Biochemist: Which surface of the target does this binder cover? The target is a bacterial RelE/ParE family toxin from a type II toxin-antitoxin system, and the design is a 69-residue minibinder.

Target sequence: MAYRVVVLPSAEADLEKLDAEIRRRVLRRLSWLGDNAAQVVHHQLANMPEDLAGLCRYRVGDYRIVYWIQHQLETMKVYRIQHRSEVYRRL

Starting binder: DEEEIEQELYKMFFKLLAEVRKKLGEEKIEEAQEEYGDIFFEILESNSGEEAREKVEKFLKEAMKELLS

The two are predicted to dock like this:
């Protein structure tokens, strides 16, 4: 069952900064995550502020896709795409 | 055709993950999904068609054998 993938403005900006090869890999992984969201085990980040509660992450090489899964709406909202060295500094 | 091949390979990948859940438990599934996923997607991105299918099948069979040993 495919979920709708909504790329938020922050993630759109992150994607624009990526090298073309990395961006292609990330976009392909986003498509896969959306298409299989009901089956994928989503890793929820711990200890997030209330406004970021429920955020999940998925690893793509040295980068992380940071997103919410809204199962009742069958929607995946993509918040950030960050290098692993930046994830803990900018969330 | 390539899209159908990829969908079959996705099904095989999820079957491997289901076996991980069965043998190693829920707490191990996230790590396995990422570790096996890194290799699975690298094969898909570096190959096409029949070659991708053959390499993924080989990888998944070896992973399953190791899991069950």
């Amino acid at each position: 069952m495919a979920y709708r993938v909504v790329v938020l403005p922050s993630a759109e900006a992150d994607l624009e900064k990526l090298d073309a090869e990395i961006r292609r890999r990330v976009l392909r992984r986003l498509s896969w995550l959306g298409d299989n969201a009901a089956q994928v085990v989503h890793h929820q980040l711990a200890n997030m502020p209330e406004d970021l509660a429920g955020l999940c992450r998925y690893r793509v090489g040295d980068y992380r896709i940071v997103y919410w899964i809204q199962h009742q709406l069958e929607t995946m909202k993509v918040y950030r795409i960050q290098h692993r060295s930046e994830v803990y500094r900018r969330l | 055709d390539e899209e159908e091949i990829e969908q079959e390979l996705y099904k095989m990948f999820f079957k491997l993950l289901a076996e991980v859940r069965k043998k190693l438990g829920e707490e191990k599934i996230e790590e396995a999904q990422e570790e096996y996923g890194d290799i699975f997607f690298e094969i898909l991105e570096s190959n096409s068609g029949e070659e991708a299918r053959e390499k993924v099948e080989k990888f998944l069979k070896e992973a399953m054998k190791e899991l069950l040993s």

Structural biologist: It covers a target helix bearing R25, R28, R29, W32, N36 and Q39, the following loop with V40, V41 and H43, and a strand bearing R57, Y58 and R59. Binder helices 1 and 2 face this surface. All the structures and binding outcomes here are predictions, with no measurements behind them.

Biochemist: The starting design is our first incumbent, the one to beat. Does D38S reduce its affinity for the target?

Structural biologist: No, predicted affinity seems steady. Binder D38, on helix 2, forms a salt bridge with target R59. Serine makes no lasting contact, and binder E34 also stops leaning on R59. Those contacts appear dispensable in this background, but with nothing gained, the incumbent stays.

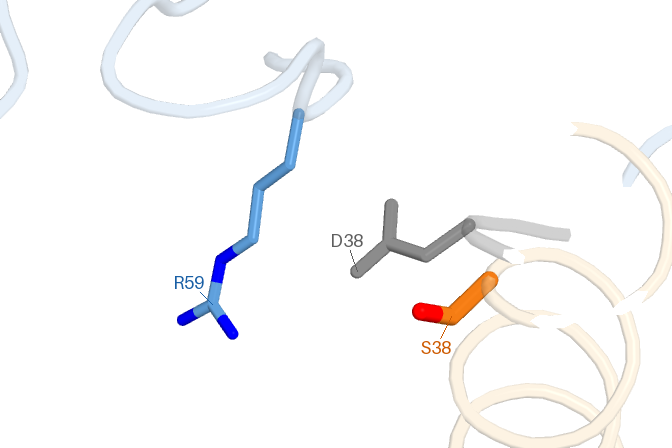
Binder swap D38S beside target R59, with the old side chain gray, the new one orange and target residues blue. Throughout, dashed lines are the polar contacts of just the one model drawn; the text counts only contacts that most of the models share.

Biochemist: Is the E34D variant predicted to bind more strongly?

Structural biologist: Yes, it appears to. At this helix 2 position, either acid pairs with target R57 and rests against R59, so the contacts don't explain the gain. Aspartate is one methylene shorter and may give up less freedom on binding. E34D is carried forward.

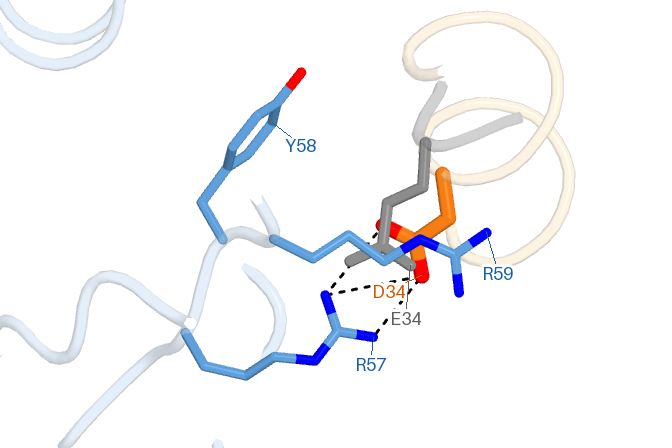
Binder swap E34D with target R57, Y58 and R59.

Biochemist: I need a binder at least as good as the incumbent. Does I29F clear that bar?

Structural biologist: No, it is predicted to fall far short. Binder I29, on helix 2, makes a hydrophobic contact with V41 in the target's loop. With phenylalanine, no reliable bound arrangement emerges. I suspect the larger, rigid ring cannot fit where isoleucine does.

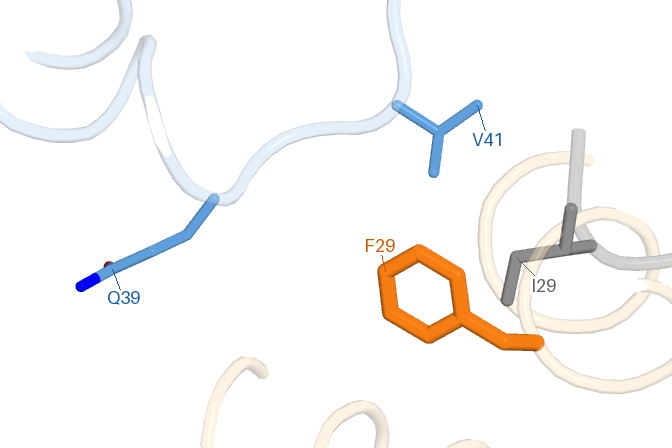
Binder swap I29F near target Q39 and V41.

Biochemist: With F41D, does the binder become less sticky toward the target?

Structural biologist: Yes, far less sticky in the prediction. Binder F41, on helix 2, lies against target R29 and W32, and the aspartate variant cannot be placed with confidence. An acid might seem a good partner for arginine, but it offers no broad nonpolar face to the tryptophan.

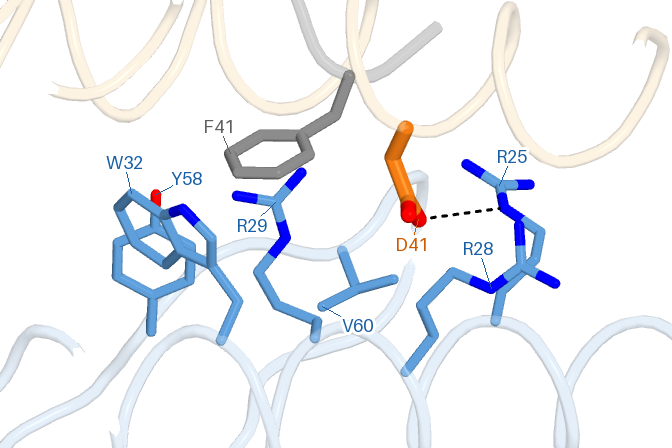
Binder swap F41D among target R25, R28, R29, W32, Y58 and V60.

Biochemist: If the incumbent acquires F41I, which direction does binding move?

Structural biologist: Sharply downward, by the prediction. The ring's contacts with target R29 and W32 give way to an uncertain complex. Isoleucine is still hydrophobic, which suggests that hydrophobicity alone is insufficient here.

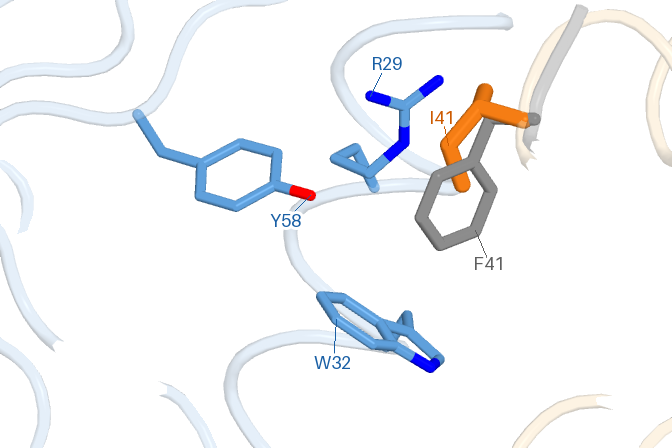
Binder swap F41I, laid onto the earlier design's pose, with target R29, W32 and Y58.

Biochemist: Is the interaction likely to be reinforced by F41V?

Structural biologist: No, it is predicted to be badly undermined, and the binder has no convincing placement. Valine is short and branches near the backbone, so it probably cannot span target R29 and W32 as phenylalanine does. It also tends to suit helices less well.

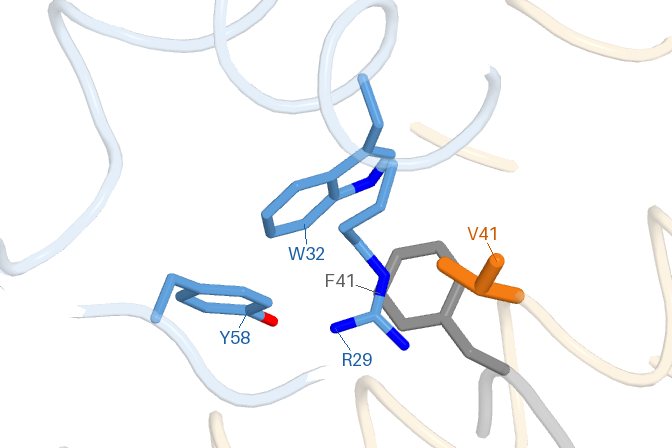
Binder swap F41V with target R29, W32 and Y58.

Biochemist: Does D34Y reduce the binder's affinity?

Structural biologist: Yes, computed affinity seems to decrease. Tyrosine hydrogen-bonds to the backbone of target R57 and lies against Y58 and R59, but gives up the aspartate's salt bridge to R57. Since both acids do better at this position, charge pairing probably matters more than the added packing. The binder keeps D34.

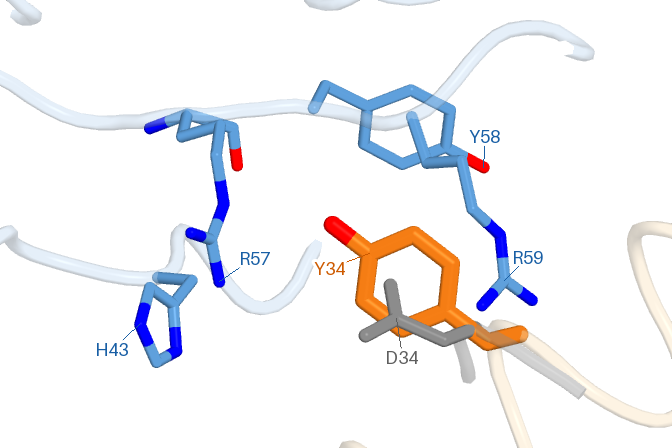
Binder swap D34Y with target H43, R57, Y58 and R59.

Biochemist: Is the F41L variant predicted to bind more strongly?

Structural biologist: No, it appears to bind much more weakly, with no trustworthy pose. Leucine is hydrophobic and comfortable in helices, so helix preference alone is unlikely to explain the losses at this position. More plausibly, target R29 and W32 favor a flat ring, which arginine and tryptophan both readily lie against.

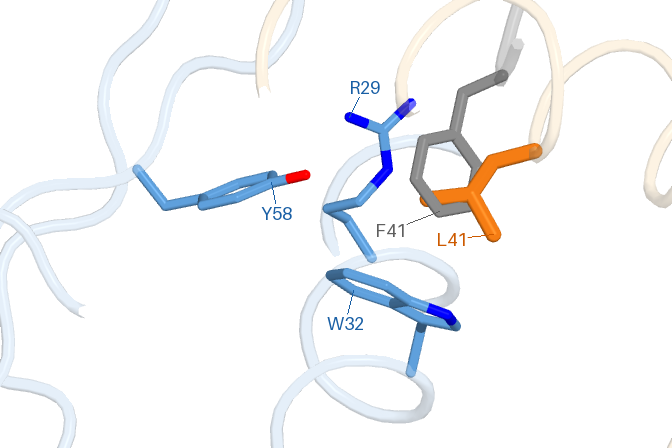
Binder swap F41L beside target R29, W32 and Y58.

Biochemist: Does F41Q at least match the incumbent?

Structural biologist: No, its modelled binding falls far short, and how it would sit on the target is unclear. Glutamine has length and can hydrogen-bond, but its polar amide is apparently no substitute for a phenyl ring against target R29 and W32.

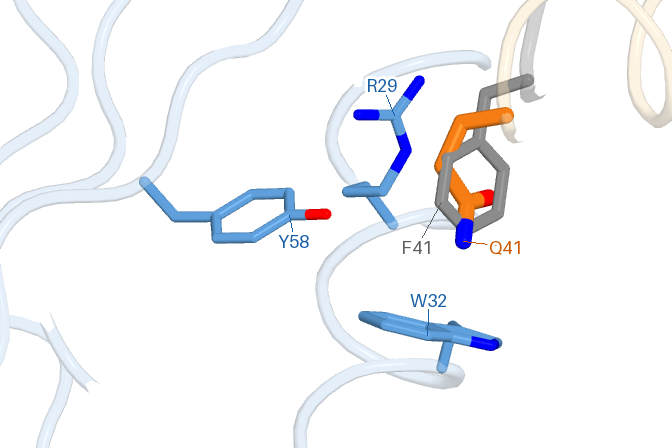
Binder swap F41Q near target R29, W32 and Y58.

Biochemist: With D38N, does the binder become less sticky?

Structural biologist: Yes, it is predicted to be less sticky. Asparagine resembles aspartate without the charge. The salt bridge to target R59 goes, nothing steady replaces it, and binder D34 loses its packing against R59. Yet serine drops the same bridge at no evident cost, so charge cannot be the whole explanation. That variant has binder E34 and this one has D34; either the background or asparagine itself could make the difference.

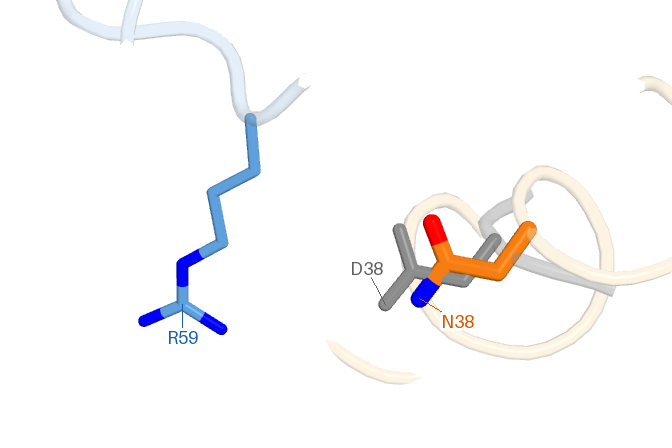
Binder swap D38N beside target R59.

Biochemist: Suppose the incumbent acquires E45Q. Which way does binding move?

Structural biologist: Downward, most likely, on these predictions. Binder E45, on helix 2, forms salt bridges with target R25 and R29. Glutamine hydrogen-bonds to R25 and rests against it, but no longer engages R29. A negative charge seems better suited to these neighboring arginines than a neutral amide.

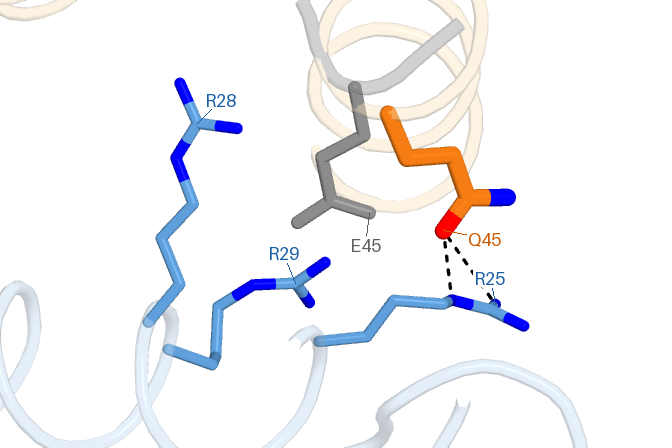
Binder swap E45Q with target R25, R28 and R29.

Biochemist: Is F14S likely to reinforce the interaction?

Structural biologist: No, it is expected to undermine it severely. Binder F14, on helix 1, nestles against target W32, N36, Q39 and V40, where the helix runs into the loop. The serine variant has no dependable bound structure, presumably because so small and polar a side chain leaves that patch uncovered.

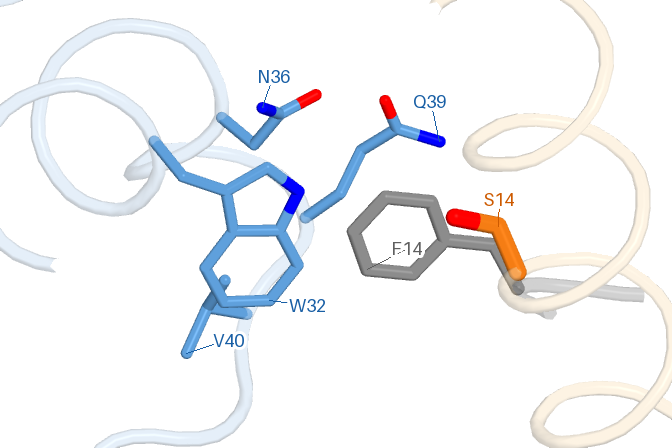
Binder swap F14S, laid onto the earlier design's pose, with target W32, N36, Q39 and V40.

Biochemist: Does Q33S reduce affinity for the target?

Structural biologist: No, predicted affinity seems to increase. In the incumbent, Q33 on helix 2 touches target V41 and Y58 and hydrogen-bonds to the V41 backbone. Serine keeps only the packing against V41, and binder E30 loses its hydrogen bond to target H43. However, binder D34 gains a salt bridge with target R59, and binder F41 now reaches target Y58. The smaller residue may let its neighbors settle more favorably. Q33S joins E34D in the incumbent.

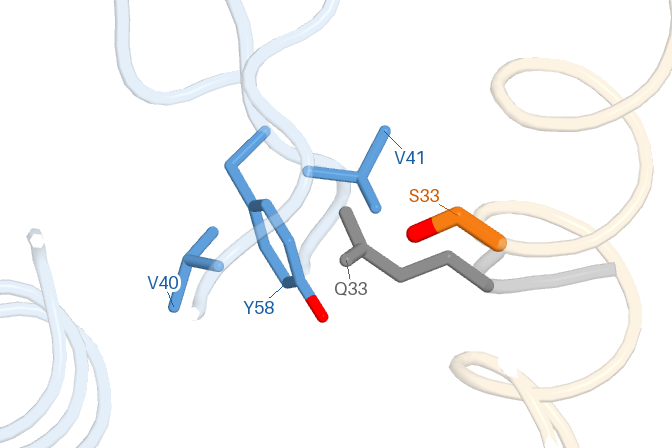
Binder swap Q33S with target V40, V41 and Y58.

Biochemist: Is the Y10T variant predicted to bind more strongly?

Structural biologist: Yes, it appears to bind much more strongly. Binder Y10, on helix 1, rests against target W32. Threonine keeps that contact and adds a hydrogen bond to the same tryptophan. The salt bridge from binder E6 to target R28, present at the start but missing in the incumbent, also returns. A compact side chain may place its hydroxyl better and let the helix sit closer. Y10T is carried forward.

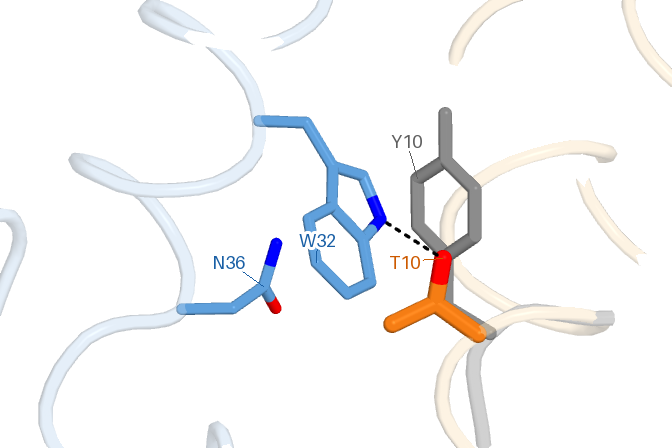
Binder swap Y10T beside target W32 and N36.

Biochemist: I need something at least as good as this new incumbent. Does F40S qualify?

Structural biologist: No, it is predicted to fall far short. Binder F40, on helix 2, only grazes target W32, yet the serine variant has no credible docking arrangement. Direct contacts don't explain so large a loss. Perhaps the ring supports the binder's own fold or positions nearby interface residues.

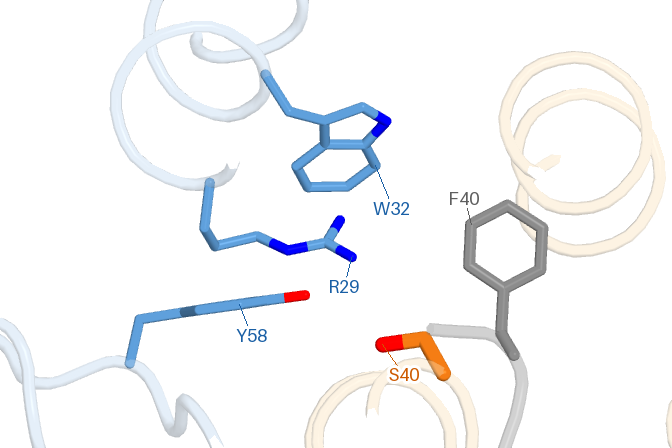
Binder swap F40S near target R29, W32 and Y58.

Biochemist: With F41Y, does the binder become less sticky?

Structural biologist: Yes, much less sticky as modelled. Tyrosine still meets target R29 and W32 but loses Y58. The salt bridges from binder E6 to target R28 and from binder D34 to target R59 also disappear. Binder E30 regains its hydrogen bond to target H43, and binder D38 and F40 settle against target R59 and W32 respectively, evidently without compensating. I infer that accommodating the extra hydroxyl shifts the interface, so even a close aromatic relative fits poorly.

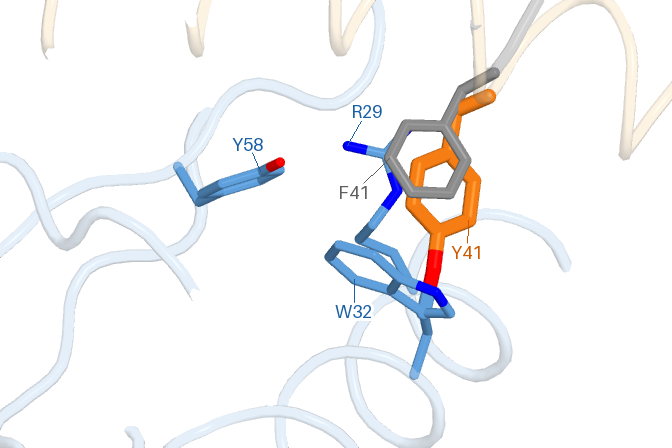
Binder swap F41Y with target R29, W32 and Y58.

Biochemist: If the incumbent takes on E6K, where does binding go?

Structural biologist: Steeply downward, the prediction says. Binder E6, on helix 1, pairs with target R28, whereas lysine finds no stable partner. The hydrogen bond from binder E30 to target H43 reappears, but seems a poor trade for a lost salt bridge and possible repulsion between positive charges.

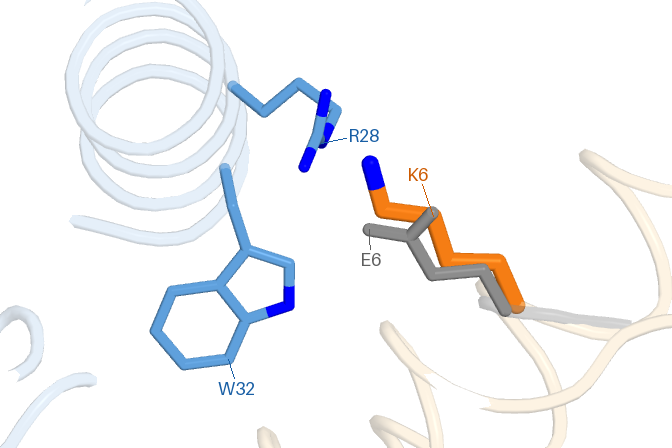
Binder swap E6K near target R28 and W32.

Biochemist: Is the interaction likely to be reinforced by F14Y?

Structural biologist: No, it is predicted to be greatly undermined. Phenylalanine fits against target W32, N36, Q39 and V40, while tyrosine leaves the binder's placement in doubt. Its hydroxyl may crowd the site or be buried without a partner. Together with F14S, this suggests a narrow tolerance for size and polarity.

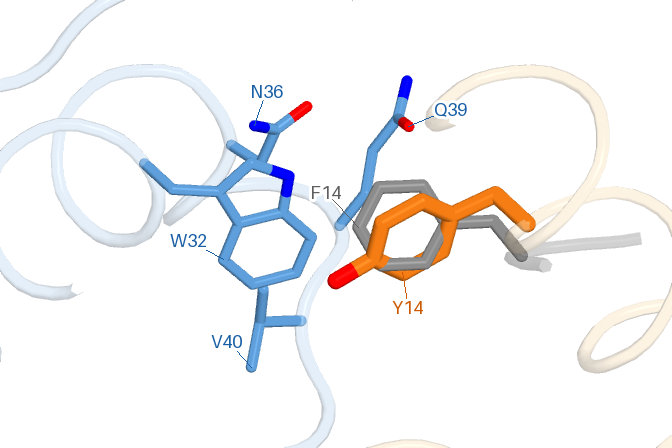
Binder swap F14Y with target W32, N36, Q39 and V40.

Biochemist: Which design comes out best overall?

Structural biologist: The one carrying Y10T, Q33S and E34D. It is predicted to bind far better than the starting design, with a confidently modelled interface.

Final binder: DEEEIEQELTKMFFKLLAEVRKKLGEEKIEEASDEYGDIFFEILESNSGEEAREKVEKFLKEAMKELLS

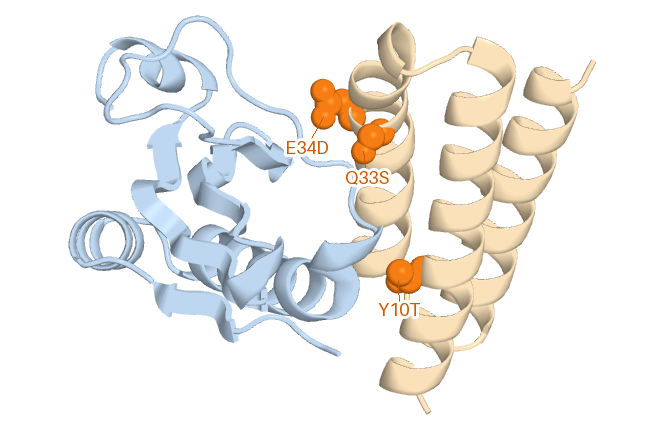
The whole final complex, with the target pale blue, the binder pale orange and the side chains changed by Y10T, Q33S and E34D as orange spheres.

Biochemist: So what does this target want from a binder?

Structural biologist: The predictions favor a closely fitted aromatic center flanked by acids. Binder F13, F14 and F41 gather around target W32, although no swap tests F13. Phenylalanine is strongly preferred over every alternative tried at binder positions 14 and 41, and F40 is worth keeping despite its slight contact. Against the target's loop, binder I29 meets V41 and binder E30 meets H43.

Around that center, binder E6 pairs with target R28, binder E45 with target R25 and R29, and binder D34 with target R57 and R59. Binder D38 also pairs with R59, though the evidence for needing its charge is mixed. Small hydroxyl-bearing residues are favored at binder positions 10 and 33, with threonine beside target W32 and serine beside target V41.

The predictions argue against a positive charge at binder position 6, a neutral amide at 38 or 45, and a bulky ring at 29 or 34. They also warn against treating tyrosine as a safe replacement for binder F14 or F41.